# A nanobody against the helical face of MnmG

A proline at the start of a helix marks this site on MnmG, the gammaproteobacterial tRNA-5-carboxymethylaminomethyl-2-thiouridine(34) synthesis protein. Beyond the proline, the helix presents a largely nonpolar face that ends in two lysines, with a more polar helix nearby.

Target sequence, possibly a single domain of the protein: MQAKYHGYIERQQEEIERQQRNEHKHLPADLNYQQVRGLSAEVCEKLAATRPETIGQAARIPGMTPAAVSLLLVYLKKAGQARQSA

Starting nanobody: QVQLVETGGGLVQPGGSLRLSCAASGFDFSRASAGWARQVPGKGLEWVSYILFDGFISYQDSVKGRFTISRDNAKSTVYLQMNSLKPEDTAVYYCATILVDEDTLVVSESWGQGTQVTVSS

The predicted pose of the binder on its target:
């Protein structure tokens, strides 16, 4: 009984910590949003005007979509892999 | 042959709960972002909540604290637990998945047929 309850608490804590890490994923200040080819012109304009520091900030911009945020994440992952391989 | 099948909609009283499920097939669900959008009568489509492939979760302000999104990659399923339902939550709820090709950055969006949620006395 108590072990099952304890495991539930630990699982909730891990989920909170994962969400906090994802929320604070960094967006480079010099990111050229026009290089993220899948983004619409409207999304690019909102990102360039707002200059969010993190993925969480970007996701909260009015009109931002899961497709746009997914694109940003993949672009940043690809850019990180290219630098690691260099 | 991508398929998204929503279930769990229905009629419920204010304050009630519903759990929506969306079973995906025809692609590698674990690599996709998934979420729920809703069509409120007389309004456009709006995102309610989504969970990205890396685990990032977003909620529309009006549902925070009441709705919980989750996913089970082993079952290729995304869920929306809706608690403390209000009449303004009445809508057709659509499941969607987003897959981004890492090489080309081409985005593939897939949508279900929708499930009706009605919150009324």
């Amino acid at each position: 009984m108590q072990a099952k309850y304890h495991g539930y608490i630990e699982r909730q804590q891990e989920e909170i910590e994962r969400q906090q890490r994802n929320e604070h994923k960094h967006l480079p200040a010099d990111l050229n949003y026009q290089q993220v080819r899948g983004l619409s012109a409207e999304v690019c304009e909102k990102l360039a005007a707002t200059r969010p520091e993190t993925i969480g900030q970007a996701a909260r911009i009015p009109g931002m979509t899961p497709a746009a945020v997914s694109l940003l994440l993949v672009y940043l992952k690809k850019a990180g892999q290219a630098r690691q391989s260099a | 042959q991508v398929q998204l099948v929503e279930t769990g909609g229905g009629l419920v009283q204010p304050g009630g709960s519903l759990r929506l499920s969306c079973a995906a097939s025809g692609f590698d669900f674990s690599r996709a972002s998934a979420g729920w959008a809703r069509q409120v009568p007389g309004k456009g489509l709006e995102w309610v909540s989504y969970i990205l492939f890396d685990g990032f979760i977003s909620y529309q302000d009006s549902v925070k604290g009441r709705f919980t999104i989750s996913r089970d990659n082993a079952k290729s399923t995304v869920y929306l637990q809706m608690n403390s339902l209000k009449p303004e939550d009445t809508a057709v709820y659509y499941c969607a998945t987003i897959l981004v090709d890492e090489d080309t950055l081409v985005v593939s969006e897939s949508w279900g047929q929708g499930t009706q949620v009605t919150v009324s006395s």

All structures and outcomes here came from computational prediction, and real binding may differ. Residues are numbered sequentially along each chain, not by an antibody scheme. Each candidate was built from and compared with the parent sequence, meaning the best design up to that point, and its replacements were carried forward only if it ranked higher.

In the starting model, the nanobody's W47, Y50 and I98 gathered around that proline, target P66. CDR2 laid F53 along the proline's helix and extended F56 toward target N22, E23 and I55. CDR3 covered target L71 and V74 and reached K77 and K78.

## The nonpolar helix face

The first candidate, V100T with L105I in CDR3, ranked lower than the parent sequence. V100 had rested against target S70, L71 and V74, which the similarly sized but more polar threonine only grazed. Isoleucine at 105 met target R37 instead of L71 and V74. Both replacements thinned the cover over the nonpolar face, a plausible reason for the decline.

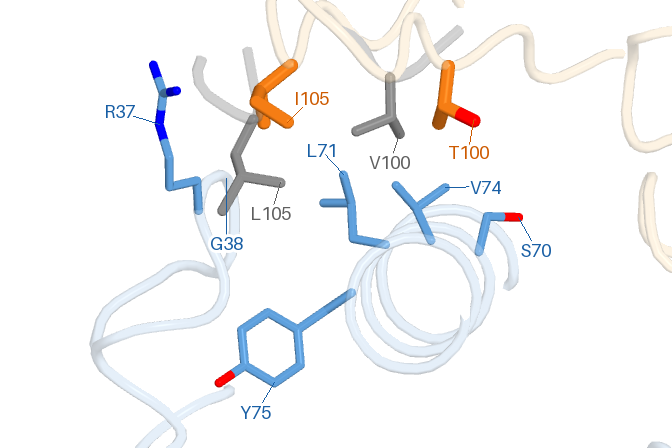
V100T and L105I near target R37, S70, L71 and V74, with old side chains in gray, new ones in orange and target residues in blue. Only one of the repeated predictions is pictured each time, with dashes for its possible hydrogen bonds; the discussion ignores those that don't recur across predictions.

Y50L and L52A, both in CDR2, were expected to hurt. Leucine at 50 kept the tyrosine's contact with target P66 and added V69, but alanine at 52 lost V69 and hardly reached L73. The nanobody settled differently, and its F53 left target S70. The smaller side chains may have given the loop too little support.

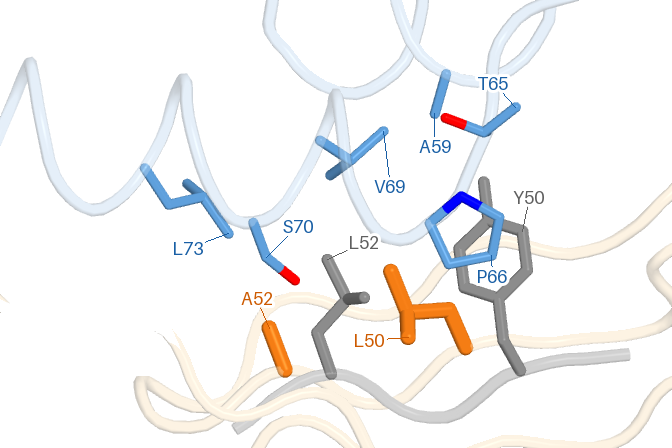
Y50L and L52A beside target P66, V69 and L73.

Pairing Y50I with L105W gave a candidate that ranked far lower. Isoleucine still touched target P66, while tryptophan kept L71 and V74 and spread onto R37, Y75 and K78. The wider contact did not explain the result; losing the ring at 50 or adding bulk at 105 could each have been costly.

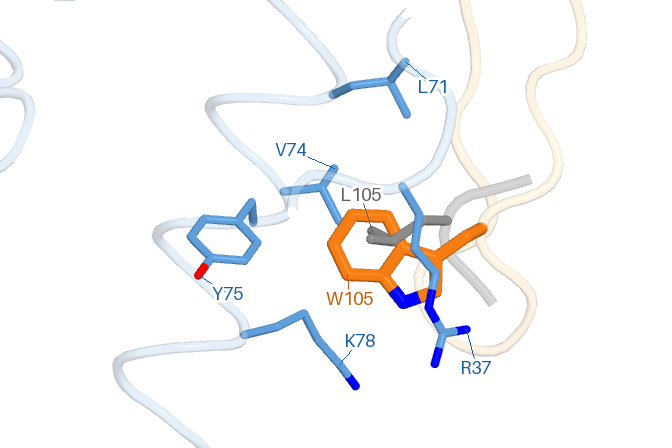
L105W among target R37, L71, V74, Y75 and K78.

Y50F with L105K also ranked lower. Phenylalanine preserved the ring against target P66, lysine lay along L71, V74 and R37, and the nanobody's D103 gained a salt bridge to target K78. A positive charge beside R37 may have been unfavorable, although the missing tyrosine hydroxyl could not be ruled out.

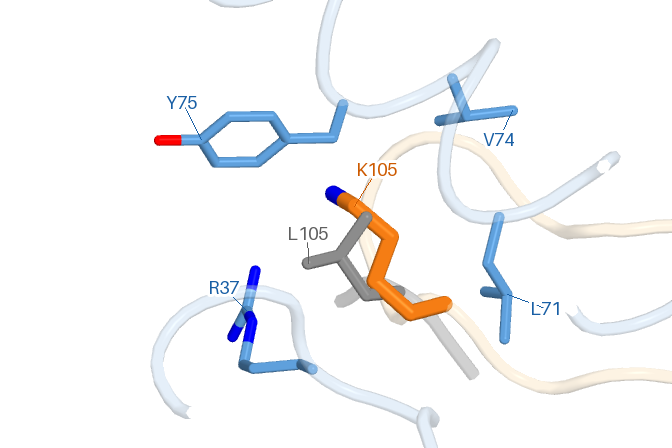
L105K near target R37, L71, V74 and Y75.

## The CDR2 and CDR3 edges

D54I and S58L in CDR2 were expected to help, and the candidate became the parent sequence. Isoleucine gave up the aspartate's salt bridge to target K25, but kept the backbone hydrogen bond to N22 and rested against N22 and L73. Leucine at 58 reached target R60, where serine had made no lasting contact. The added nonpolar surface apparently outweighed the lost charge pair, though the two contributions could not be separated.

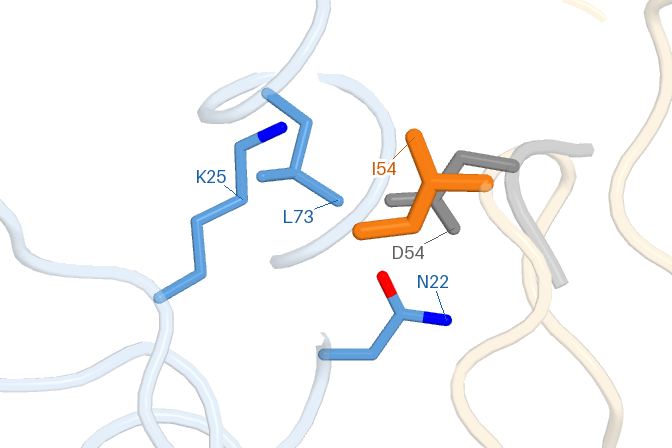
D54I beside target N22, K25 and L73.

The CDR3 pair L105G and V106I ranked higher and was carried forward. Glycine gave up the leucine's hold on target L71, V74 and Y75, only brushing R37 and L71, and neither residue at 106 engaged the target. Across the interface, the nanobody's F56 gained target Q19 and V69, and its L58 moved from R60 to P66. A smaller or more flexible CDR3 edge may have let CDR2 sit better.

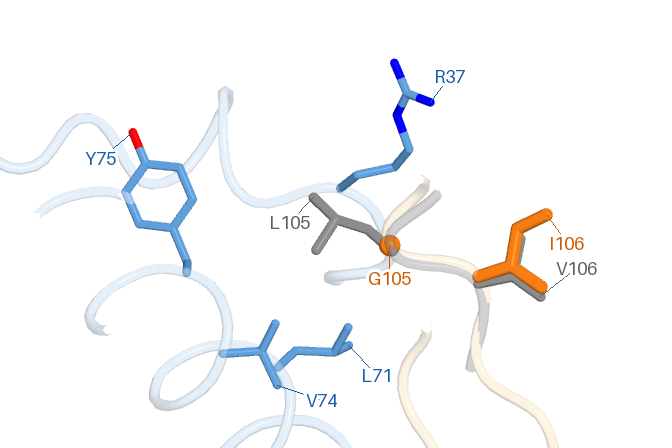
L105G and V106I with target R37, L71, V74 and Y75.

F53N with F56H was expected to hurt badly. In the parent sequence, F53 had covered target S70, L73 and V74, while F56 had lain among Q19, N22, E23, I55, A59 and V69. With polar residues at both CDR2 positions, the nanobody could not be placed reliably, suggesting that one or both phenylalanines anchored it.

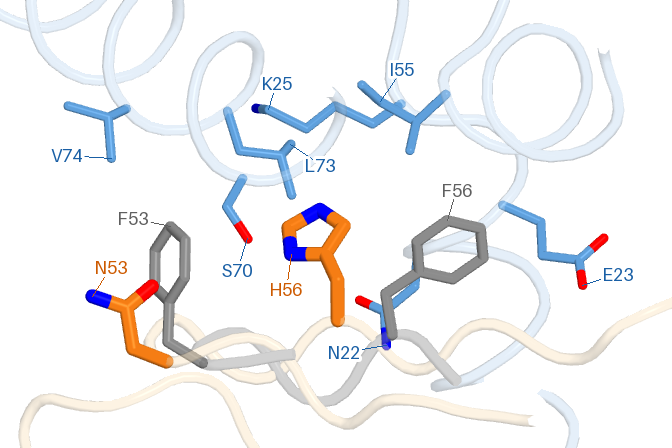
F53N and F56H with target N22, E23, I55, S70, L73 and V74.

A candidate carrying L58I and E102Y ranked far lower. Tyrosine in CDR3 still lay against target V74 and touched K78, but lacked the glutamate's salt bridge to K77 and backbone hydrogen bond to K78. Isoleucine at 58 met target A59 instead of P66 and V69, and the nanobody's K64 came near the like-charged target R60. Either replacement could have caused the drop.

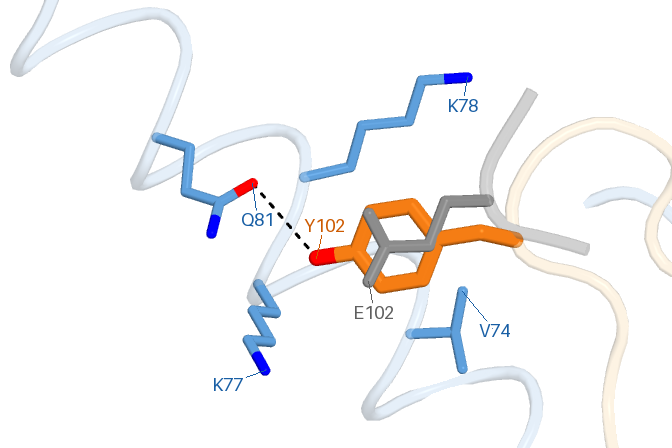
E102Y beside target V74, K77, K78 and Q81.

I54N together with G105L ranked lower. Asparagine made a backbone hydrogen bond to target N22 but lost the isoleucine's contact with L73. The restored leucine covered target L71 and V74 again, yet the nanobody's F56 lost Q19 and V69, and its L58 slid from P66 back to R60. This reversal supported the idea that position 105 influenced how CDR2 sat.

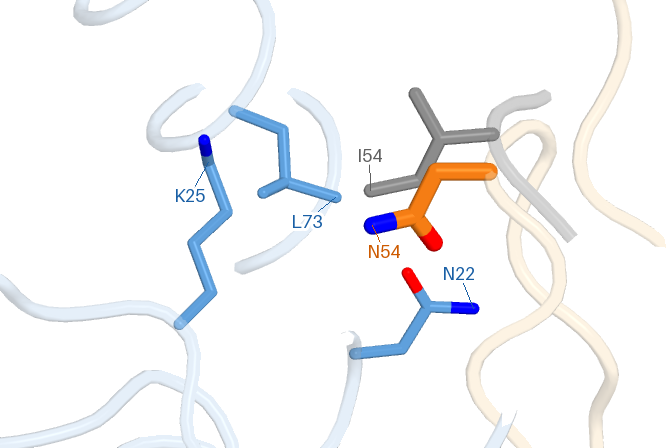
I54N near target N22, K25 and L73.

## Around the proline and the polar helix

S33N in CDR1 and I98V in CDR3 were expected to hurt severely. S33 had formed a hydrogen bond with target S70, and I98 had leaned on P66 and A67. The candidate yielded no dependable model of the complex. A larger residue at 33 might have crowded the helix, or a shorter one at 98 left a gap, but there were no contacts to judge from.

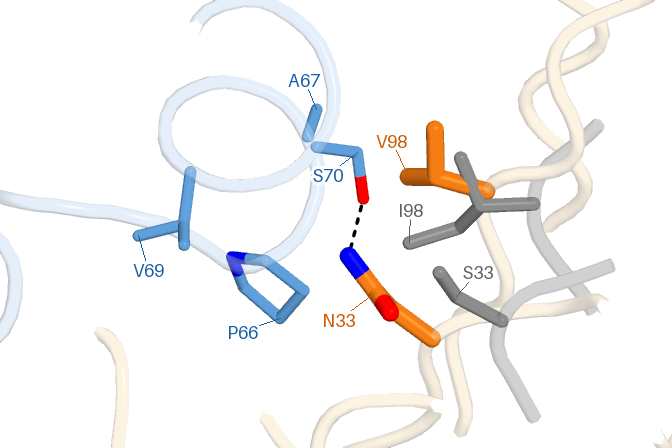
S33N and I98V around target P66, A67, V69 and S70.

Combining I54N with I57T left the ranking about level, so the parent sequence stayed. Asparagine exchanged the isoleucine's nonpolar contacts with target N22 and L73 for a hydrogen bond to N22. Threonine kept position 57's backbone bond to target Q19 and added another hydrogen bond to it. Polar residues seemed acceptable along this edge, which pointed to G105L as the likelier liability in the earlier pairing with I54N.

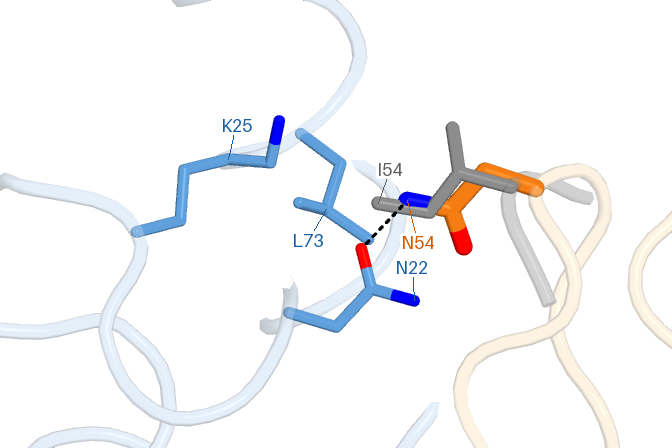
I54N with target N22, K25 and L73.

With L52I and F53V, the candidate ranked far lower. Isoleucine at 52 touched target P66 in place of V69, and valine at 53 retained none of the phenylalanine's contacts with S70, L73 and V74. Both replacements were hydrophobic, so reach and shape probably mattered more here than nonpolar character alone.

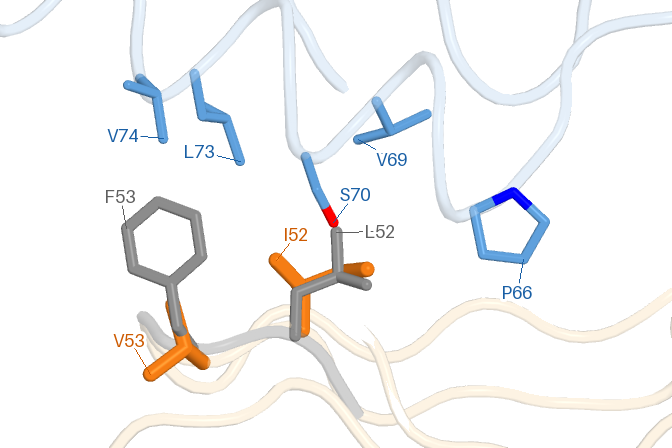
L52I and F53V along target P66, V69, S70, L73 and V74.

I57T with L58F was expected to hurt greatly. This time threonine lost the backbone bond to target Q19, and phenylalanine lay against A59 and R60 rather than P66 and V69. The nanobody's F56 also lost target Q19 and V69. Since I57T had been tolerated alongside I54N, the bulky ring at 58 was the stronger suspect.

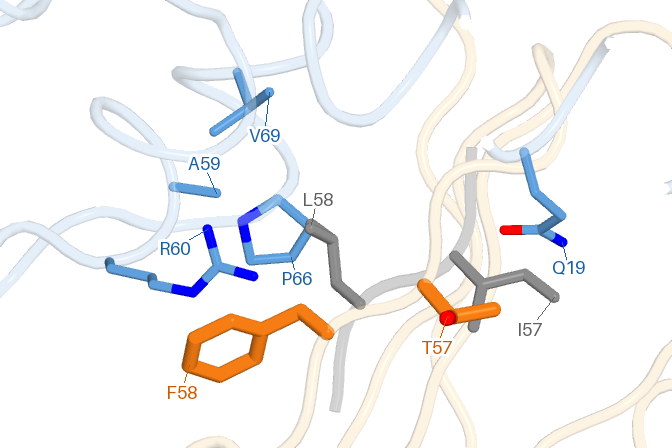
I57T and L58F near target Q19, A59, R60, P66 and V69.

L58S, accompanied by S108Q in CDR3, ranked lower. Serine could not maintain the leucine's contacts with target P66 and V69, and the nanobody's F56 again parted from Q19 and V69. Position 108 stayed clear of the target before and after, so the loss most likely came from removing the leucine.

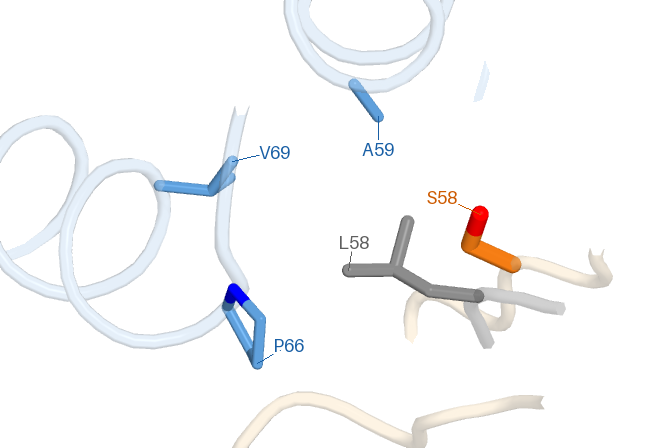
L58S beside target A59, P66 and V69.

I54N paired with I98Q ranked higher and became the parent sequence. Asparagine again traded nonpolar contact for a hydrogen bond to target N22, while glutamine kept A67 but released P66. The nanobody's W47 gained a hydrogen bond to the backbone of target M64, its L52 reached P66, and its D103 backbone bonded to R37, although the bond from S33 to target S70 disappeared. I54N had appeared in a level result before, so I98Q may have driven the gain, but it was never tested alone.

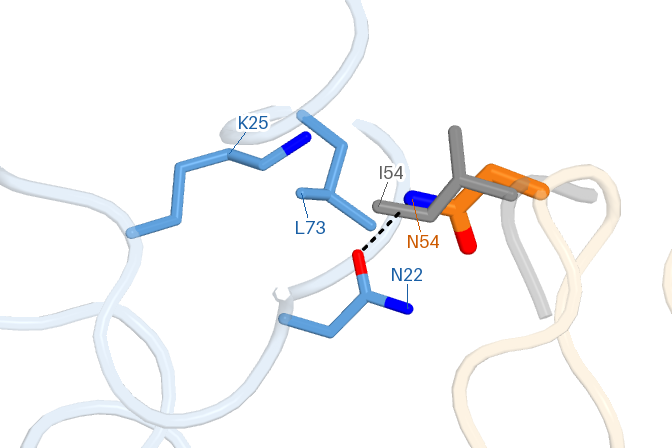
I54N alongside target N22, K25 and L73.

## The loop tips and the basic rim

N54S and F56V in CDR2 were expected to hurt considerably. Serine lost the hydrogen bond to target N22. Valine touched target R21 and L73, abandoning the phenylalanine's place among Q19, N22, E23, I55 and V69. The hydrogen bonds from the nanobody's W47 and I57 went too, suggesting that the ring had helped position the whole loop.

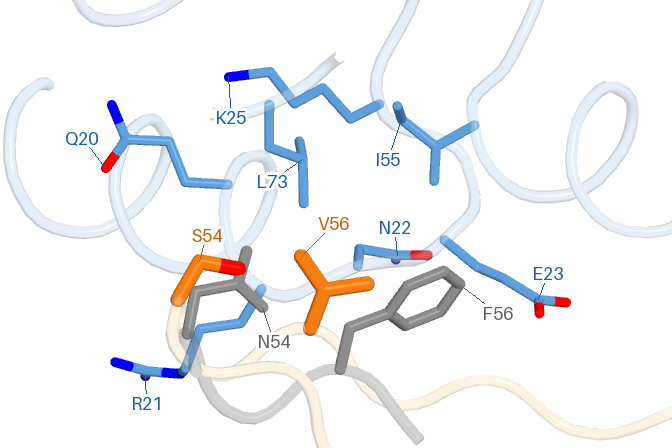
N54S and F56V with target R21, N22, E23, I55 and L73.

The CDR3 replacements V100R and T104Q ranked far lower. In the parent sequence, V100 had only skimmed target S70, L71 and V74, and T104 had brushed R37. No trustworthy docking arrangement emerged for the candidate. A long, charged arginine may have fitted poorly over the nonpolar face, though the effect of the glutamine remained unknown.

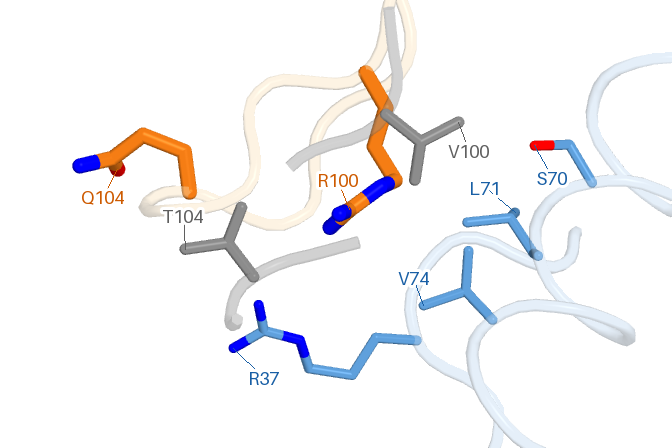
V100R and T104Q near target R37, S70, L71 and V74.

G55L with G105D was expected to hurt heavily. Both glycines had made only light contact. Aspartate at 105 formed salt bridges with target R37 and K78, while leucine at 55 merely grazed N22. The nanobody moved, losing the hydrogen bonds from W47 to target M64 and from N54 to target N22. Glycine allows backbone shapes that other residues disfavor, and losing that freedom in either loop may have outweighed the new charge pairs.

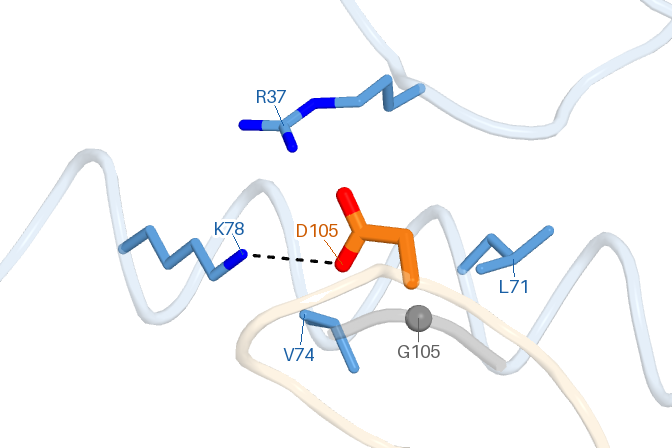
G105D beside target R37, L71, V74 and K78.

## The resulting interface

The best design was the candidate that introduced I54N and I98Q. Relative to the start it carried D54N, S58L, I98Q, L105G and V106I. It ranked far higher than the starting nanobody, and its interface was predicted with confidence.

Final sequence: QVQLVETGGGLVQPGGSLRLSCAASGFDFSRASAGWARQVPGKGLEWVSYILFNGFILYQDSVKGRFTISRDNAKSTVYLQMNSLKPEDTAVYYCATQLVDEDTGIVSESWGQGTQVTVSS

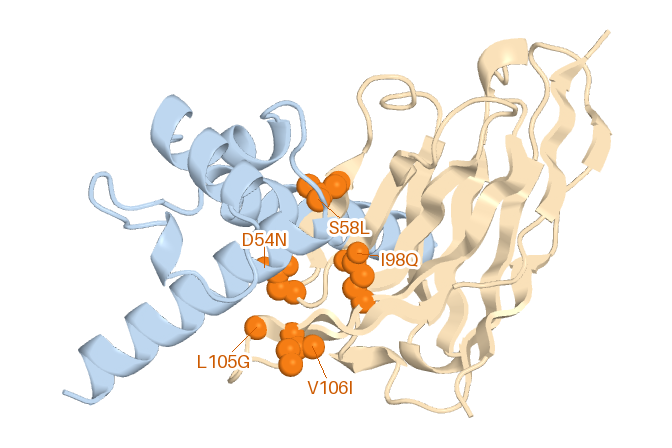
The whole final complex, with the target in pale blue, the nanobody in pale orange and side chains that differ from the start as orange spheres.

The predictions favored a binder whose interface rested on CDR2. Phenylalanine at 53 covered target S70, L73 and V74, and phenylalanine at 56 lay between the polar helix and target I55 and V69. The nanobody's W47, Y50, L52 and L58 enclosed target P66, with leucine at 58 faring better than the smaller, beta-branched or aromatic alternatives in the pairs tested.

At the margins, the predictions favored polar partners: N54 for target N22, the backbone of position 57 for Q19, and the acidic E102 and D103 for K77 and K78. Glutamine at 98 sat acceptably against target A67, and small nonpolar valines at 100 and 107 faced the helix around L71.

The changes to avoid, judging from paired replacements, were removing either CDR2 phenylalanine, giving up the acid at 102, putting a large charged residue at 100, and replacing the glycines at 55 and 105. Extra contacts or salt bridges at 105 never came with a higher rank, and the predictions favored a CDR3 edge that left CDR2 well seated.